Biochemist: The target is a cell wall-active antibiotics response LiaF-like C-terminal domain-containing protein from Bacillota.

Target sequence: MKKGKIIGVAGLAALAGSGYAAYKTMTKVKVLKATYDQVIAFNGSEKKYETFEGDSYAAVFAGVEIDLSEAEMVGDSASLRIYAEFAGVEITVPKDWNVKVDGIADKAGVSNQVDYRPDDTTSKRLTIDYNIKFAGLEIKRVDEEDTIEVEIEDEPSFGDPEIKESDAPAES

Starting minibinder: RRALLVYAYYFVAFVKDQGIKEGDPLYEIAVAAEQVLKNYDDRAKLEEVLKALEEYKDNPYANPLIYFVEKKLQ

Modelled complex:
């Protein structure tokens, strides 16, 4: 209980743990709290919305799941801002929202499985703006159940280090 | 769900990039993260991961893995 429980370690776990990196991250968390409403550091978080009028998340050494799949948007448009560093963020959106995704990724990846239709002005519009580094952001639609139940667990393979030509010389 | 896998991937990359070697707690946590990446759908393997992470429960870097693996094994 005591460790980390009372504060989610944001404030003063003063953990000083090995690597002191936790302390440096806590200092960054304080800065991020001035800009983002949901700050998750050294933790996991899941939030499911019933209504959505916008939000902002900062994830640092964290995993975050943002579930908008059954949400009702307040108004015709809303924003979601994402900061992530050494983190994974997954956003699930309703099938009928028109989602625009834009932002900056530095040594990071964005997997957007949701179409943006600029000509569609009648659907609810979600704008997702991200600033991520050493992190992954996945945006998907809750498709029904799981026609995909099997393969999404593929980690990307960075697998092709270098192509080594065979040096099959002309042996004589 | 996939937030766990993505976190695990980038944490492993962080540890490798920092040149952290065997013997450092972060290395062992990264080994656990790799096991999550390889065995996400194998409950017995994830239970092994969670048990291995018990030694590191006071290390903040283990928290996201513990949080999501515990929820998956519910």
């Amino acid at each position: 209980m005591k460790k980390g429980k009372i504060i989610g370690v944001a404030g003063l776990a003063a953990l000083a743990g090995s690597g002191y990196a936790a302390y440096k991250t806590m200092t960054k968390v304080k800065v991020l709290k001035a800009t983002y409403d949901q700050v998750i550091a050294f933790n996991g978080s899941e939030k499911k919305y019933e209504t959505f009028e916008g939000d902002s998340y900062a994830a640092v050494f964290a995993g975050v799941e943002i579930d908008l799949s059954e949400a009702e948007m307040v108004g015709d448009s809303a924003s979601l801002r994402i900061y992530a560093e050494f983190a994974g963020v997954e956003i699930t959106v309703p099938k009928d929202w028109n989602v625009k995704v834009d932002g900056i990724a530095d040594k990071a990846g964005v997997s957007n499985q949701v179409d943006y239709r600029p000509d569609d002005t009648t659907s609810k519009r979600l704008t997702i703006d991200y600033n991520i580094k050493f992190a992954g952001l996945e945006i998907k639609r809750v498709d029904e159940e799981d026609t995909i139940e099997v393969e999404i667990e593929d980690e990307p393979s960075f697998g092709d280090p270098e192509i080594k030509e065979s040096d099959a010389p002309a042996e004589s | 769900r996939r937030a766990l896998l993505v976190y695990a991937y980038y944490f492993v990359a962080f540890v490798k990039d920092q040149g952290i070697k065997e013997g450092d707690p972060l290395y062992e946590i990264a080994v656990a993260a790799e096991q999550v990446l390889k065995n996400y759908d194998d409950r017995a393997k994830l239970e092994e991961v969670l048990k291995a992470l018990e030694e590191y429960k006071d290390n903040p870097y283990a928290n996201p893995l513990i949080y999501f693996v515990e929820k998956k094994l519910q």

Structural biologist: Every structure and binding outcome here is a computer prediction rather than a measurement.

Biochemist: Briefly, what does the binder swap F11R do to predicted binding?

Structural biologist: It impairs it severely. F11, in helix 1, rests against target F61, and with arginine no reliable binding mode emerges. That aromatic surface probably suits a nonpolar partner better than a charge.

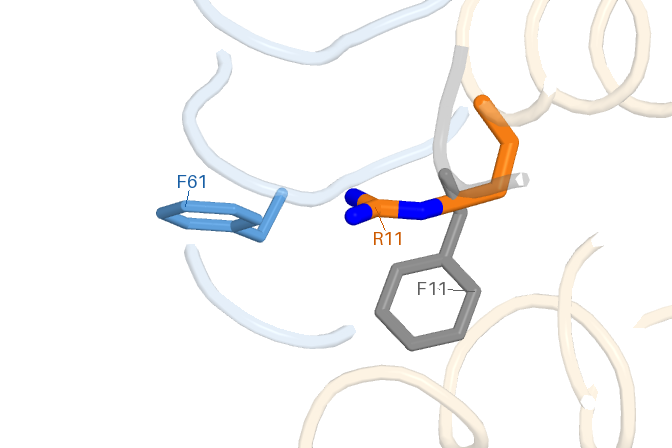
F11R beside target F61, with the old side chain gray, the new one orange and target residues blue. Throughout, dashed lines are the polar contacts of just the one model drawn; the description keeps to bonds found in a majority of the models.

Biochemist: Would P64S be expected to mature affinity?

Structural biologist: No, predicted affinity erodes sharply. This helix 4 proline sits against target F42, N43 and A62. Serine instead hydrogen-bonds to the backbone of target N43 and F61, but the binder shifts, and its Y10 and N63 lose their own hydrogen bonds to the target backbone.

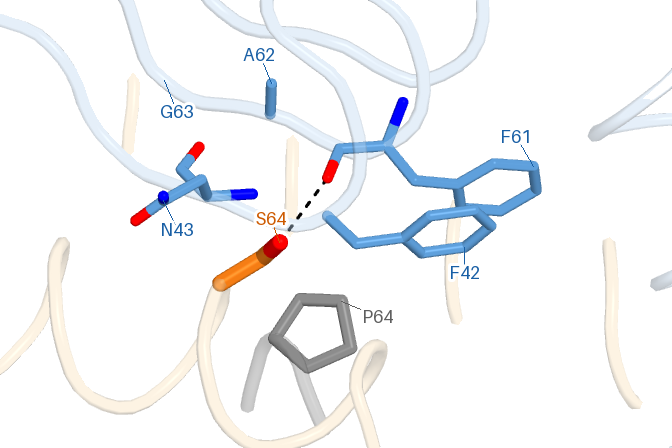
P64S with target F42, N43, F61, A62 and G63.

Biochemist: Assume R2M is introduced. Is binding predicted to drop?

Structural biologist: Yes. Methionine still touches target E138 from helix 1, but it cannot complement that acid's charge, and binder Y10 loses its hydrogen bond to the backbone of target A135.

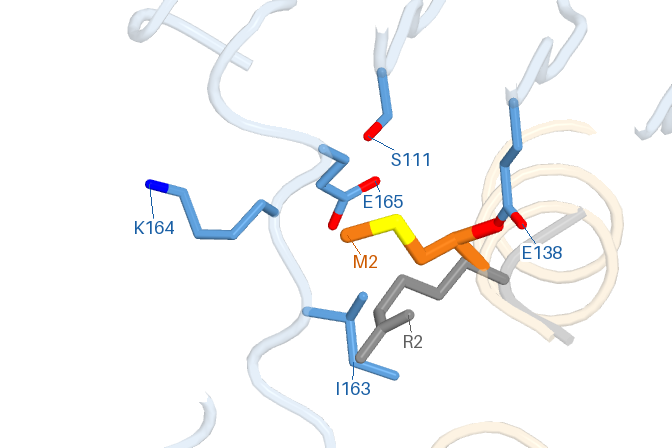
R2M near target S111 and E138, with the old binder laid onto the new pose.

Biochemist: And the prediction for F14E?

Structural biologist: Essentially no effect. Helix 1 gives up the ring's contacts with target F61 and F86, while glutamate reaches target L12 and F134 and forms a salt bridge with K107. The new contacts may offset the old. The starting design remains the running best.

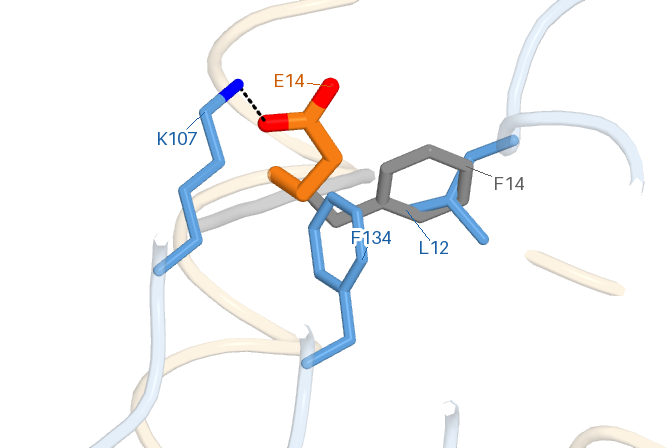
F14E with target L12, K107 and F134, with the old binder laid onto the new pose.

Biochemist: Would F14S count as affinity-maturing?

Structural biologist: No, it erodes predicted affinity. Serine touches target L15 but leaves both phenylalanines, apparently without glutamate's compensation. Binder Y10 again loses its hydrogen bond.

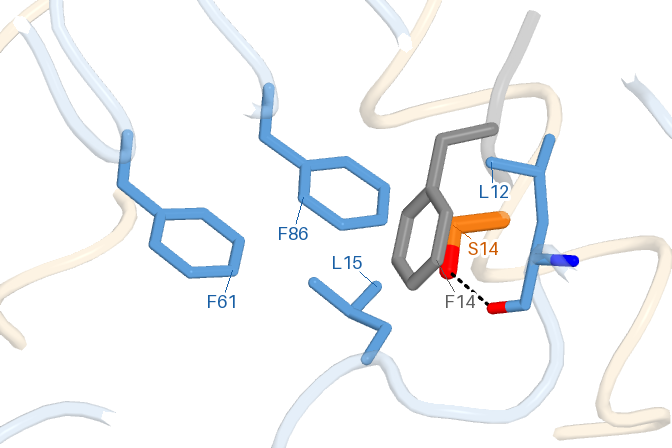
F14S with target L12, L15, F61 and F86.

Biochemist: Suppose we take V6I+P64V. Is binding predicted to fall?

Structural biologist: Yes, steeply. In helix 1, isoleucine keeps target G136 but trades G88 for G109. Valine leaves target F42 and N43, and neighbouring binder N63 loses its hydrogen bond. That echoes P64S, though neither swap can be blamed alone.

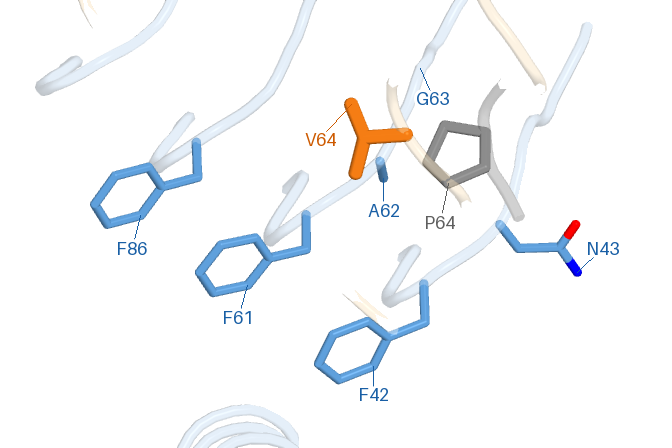
P64V with target F42, N43, F61 and A62.

Biochemist: What is the outlook for binding with Y61F?

Structural biologist: It is predicted to improve. This helix 4 ring lies against target A21, F42 and F61, and without its hydroxyl it also reaches A22. Binder F14 gains target A21 too. A purely nonpolar ring probably suits this hydrophobic patch better. The variant becomes the running best.

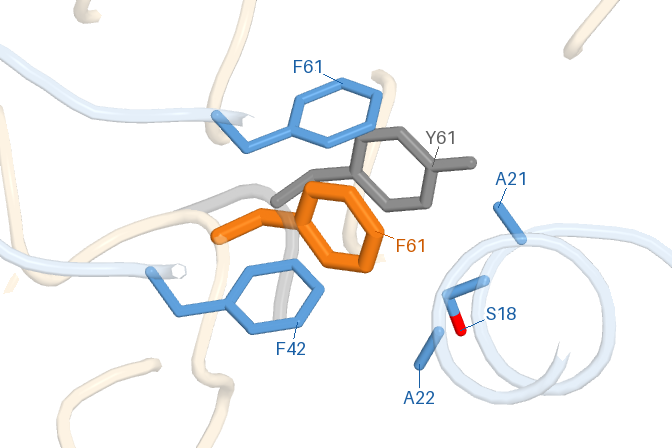
Y61F with target A21, A22, F42 and F61.

Biochemist: On that background, would R2F mature affinity?

Structural biologist: No, predicted affinity declines. In the running best, arginine touches target E90 and forms a salt bridge with E138. Phenylalanine spreads over target G109 to S111 and G136 to E138, but the bridge goes, and binder A3 leaves target G63 and E65. Broader contact need not mean a better fit.

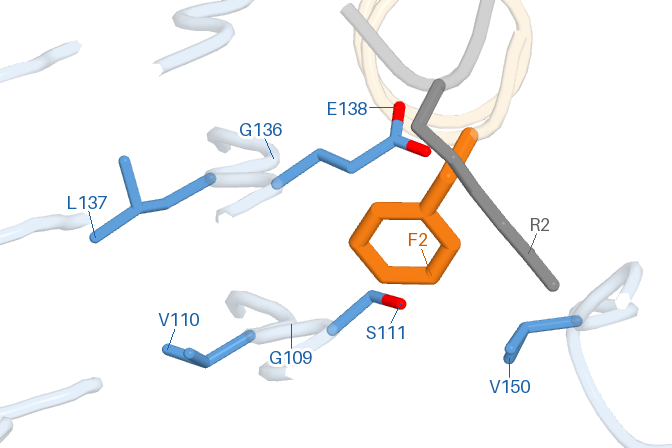
R2F with target G109 to S111 and G136 to E138.

Biochemist: Assume F14L+L37S. Is a drop in binding predicted?

Structural biologist: No, it should stay about level. Leucine keeps target F61 and F86, though not A21, so it may substitute adequately for the ring. Binder position 37, in helix 2, has no lasting target contact either way. Neither swap is kept.

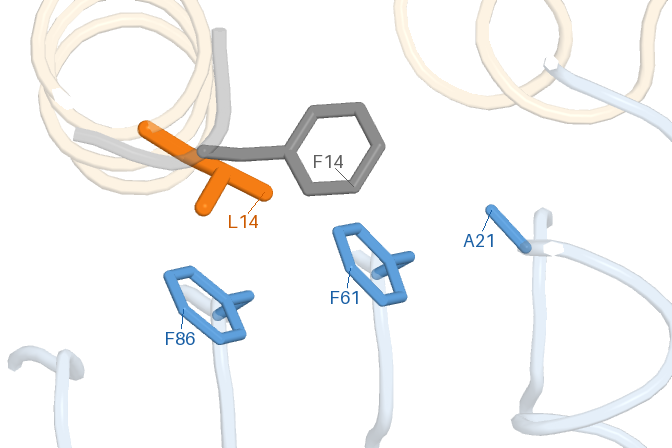
F14L with target A21, F61 and F86.

Biochemist: In short, Y67W+K71R and predicted binding?

Structural biologist: It improves. Both sit in helix 4. Tryptophan keeps target G44 and S45, trading E46 for G63 and E65. Lysine formed a salt bridge with target E46, whereas arginine's broader charged group bridges both E46 and E65. Meanwhile, binder R2 loses its bridge to target E138. The credit cannot be divided, and both swaps join the running best.

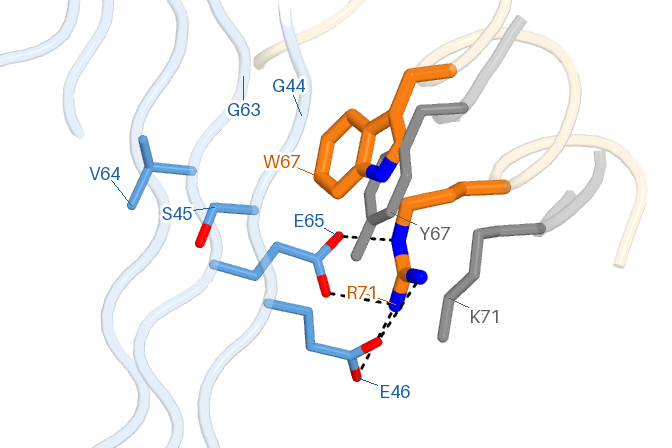
Y67W+K71R with target G44, S45, E46, G63 and E65.

Biochemist: Would N63G be considered a maturing change?

Structural biologist: No, affinity is predicted to weaken. This helix 4 asparagine hydrogen-bonds to the backbone of target F42, which glycine only grazes. Losing that anchor is the likely cost, and glycine may also loosen the helix.

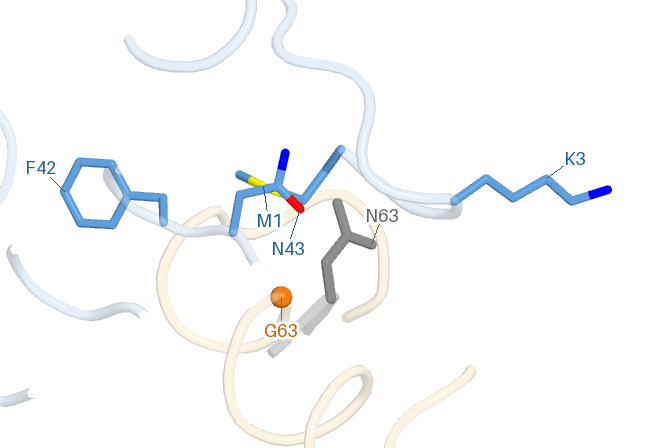
N63G near target F42 and N43.

Biochemist: If R2Y is introduced, is binding predicted to drop?

Structural biologist: Yes. Tyrosine covers the same strands as phenylalanine did and hydrogen-bonds to the backbone of target V110, but binder Y7 leaves target F61 and binder F14 leaves target A21. Arginine is hardly touching target E138 in the running best, so a lost salt bridge cannot be the whole explanation. The shifted pose may matter more.

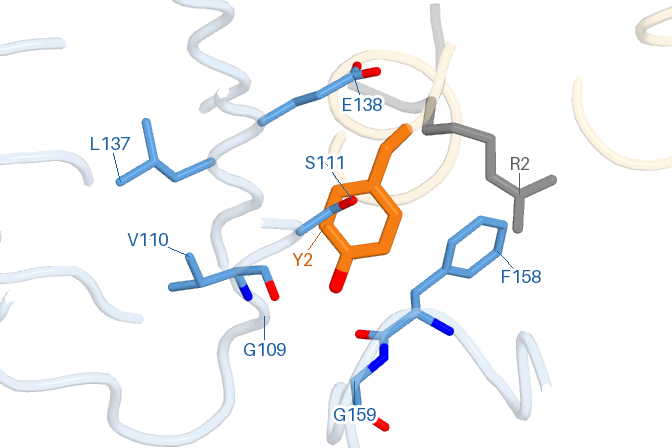
R2Y with target G109, V110, S111, L137 and E138.

Biochemist: What does the binder's F61Q do to predicted binding?

Structural biologist: It impairs it badly. Glutamine keeps only target F61, giving up A21, A22 and F42. As with Y61F, the patch seems to prefer a large nonpolar face to a polar group.

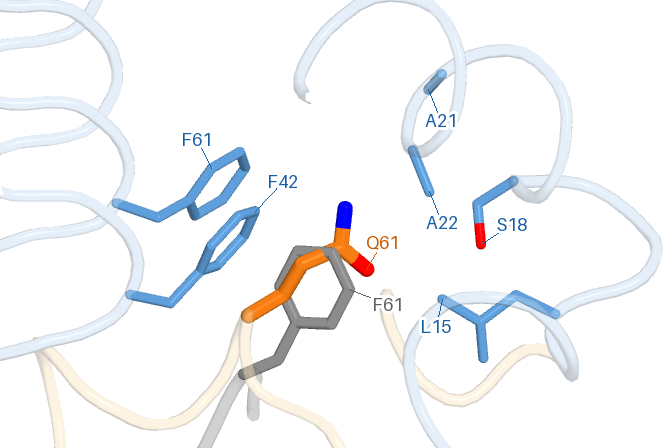
Binder F61Q with target A21, A22, F42 and F61.

Biochemist: Would F14M be expected to mature affinity?

Structural biologist: No, predicted affinity erodes. Methionine holds target F61 and F86 and loses A21, just as leucine did in a variant that stayed level, so those contacts don't explain the difference. Farther away, binder F68 leaves target G63 and G88.

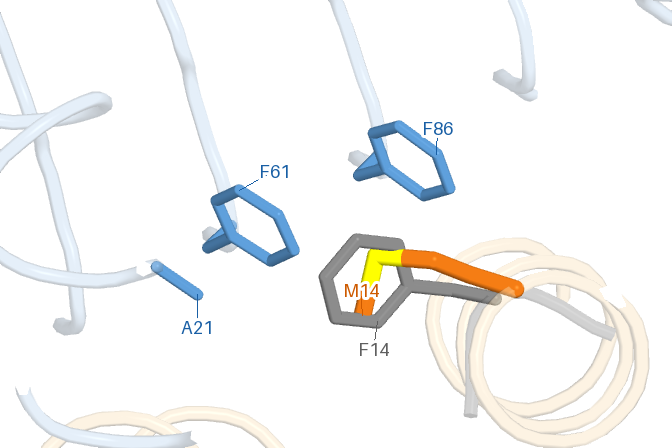
F14M with target A21, F61 and F86.

Biochemist: Assume W67K. Is binding predicted to fall?

Structural biologist: No, it is predicted to rise. Lysine gives up the ring's contacts with target S45, G63 and E65, but stays against G44 and hydrogen-bonds to its backbone and to N43. The main chain of binder R1 and R2 also gains hydrogen bonds to target E65 and E90, respectively. This polar site seems to reward a flexible donor over bulk. The variant is now the running best.

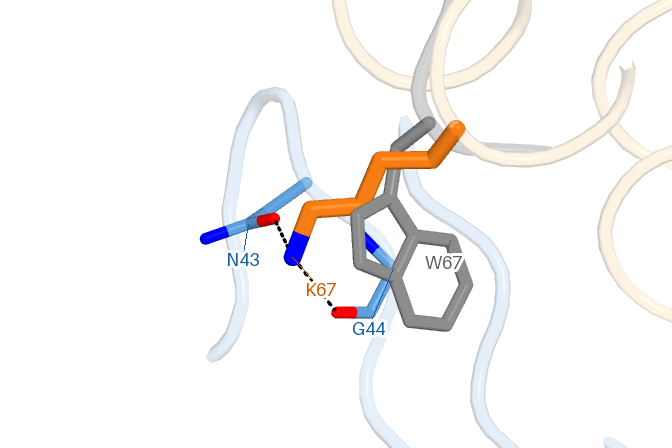
W67K with target N43 and G44, with the old binder laid onto the new pose.

Biochemist: Briefly, P64I and predicted binding?

Structural biologist: It is heavily impaired. Proline nestles against target F42 and N43, while isoleucine yields no trustworthy pose. With serine and the valine-containing variant also faring poorly, proline's compact shape or backbone constraint probably matters more than hydrophobicity alone.

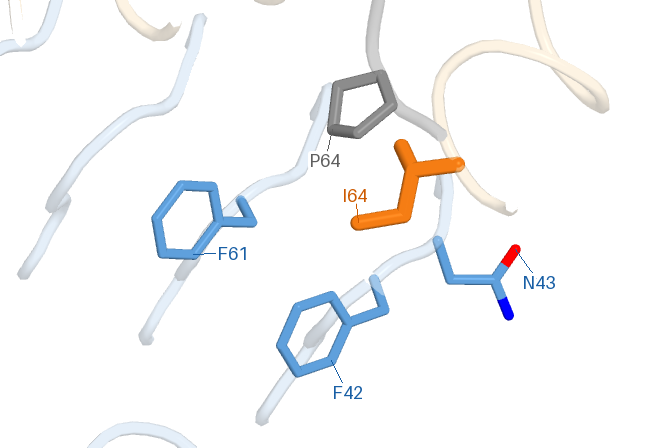
P64I with target F42, N43 and F61.

Biochemist: Would Y40N qualify as affinity-maturing?

Structural biologist: No, predicted affinity stays about flat. Neither residue makes sustained target contact from this binder loop, and the running best stands.

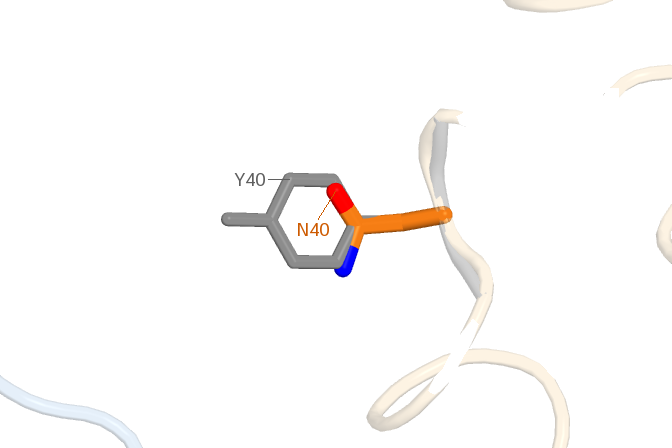
Y40N with the old binder laid onto the new pose and no target residue near enough to draw.

Biochemist: Which design is best overall?

Structural biologist: The one carrying Y61F+Y67K+K71R relative to the start. It is predicted to bind far better, with a confidently modelled interface.

Its sequence is: RRALLVYAYYFVAFVKDQGIKEGDPLYEIAVAAEQVLKNYDDRAKLEEVLKALEEYKDNPFANPLIKFVERKLQ

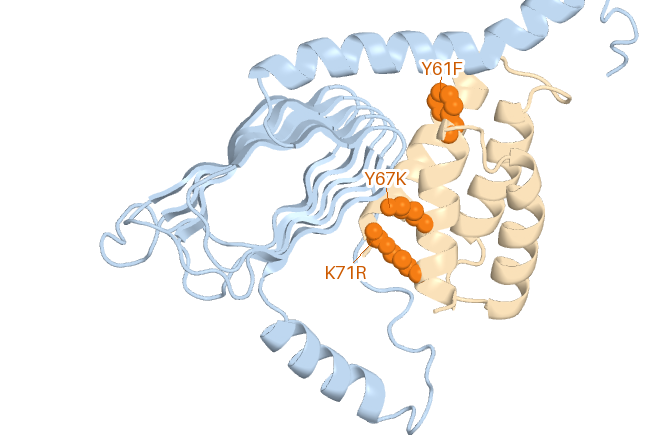
The final complex, with the target pale blue, the binder pale orange and side chains that differ from the start as orange spheres.

Biochemist: What does this target want from a binder?

Structural biologist: The predictions favor a hydrophobic centre with polar anchors around it. In helix 1, binder Y7, Y10, F11 and F14 together cover target F61, F86 and F134, while small A3 and V6 lie against glycine-bearing strands. Position 14 has some latitude, tolerating glutamate, or leucine alongside L37S, but serine and methionine are disfavored.

In helix 4, they favor phenylalanine at 61 against target A21, A22, F42 and F61, proline at 64, and asparagine at 63 to hold the target backbone. Lysine at 67 supplies hydrogen bonds to target N43 and G44. Arginines at 2 and 71 pair with target E138 and E46, although K71R is never assessed alone.

They argue against a positive charge at binder position 11, a polar side chain at 61, glycine at 63, replacing P64, and exchanging R2 for methionine or an aromatic ring, even when that ring touches more of the target.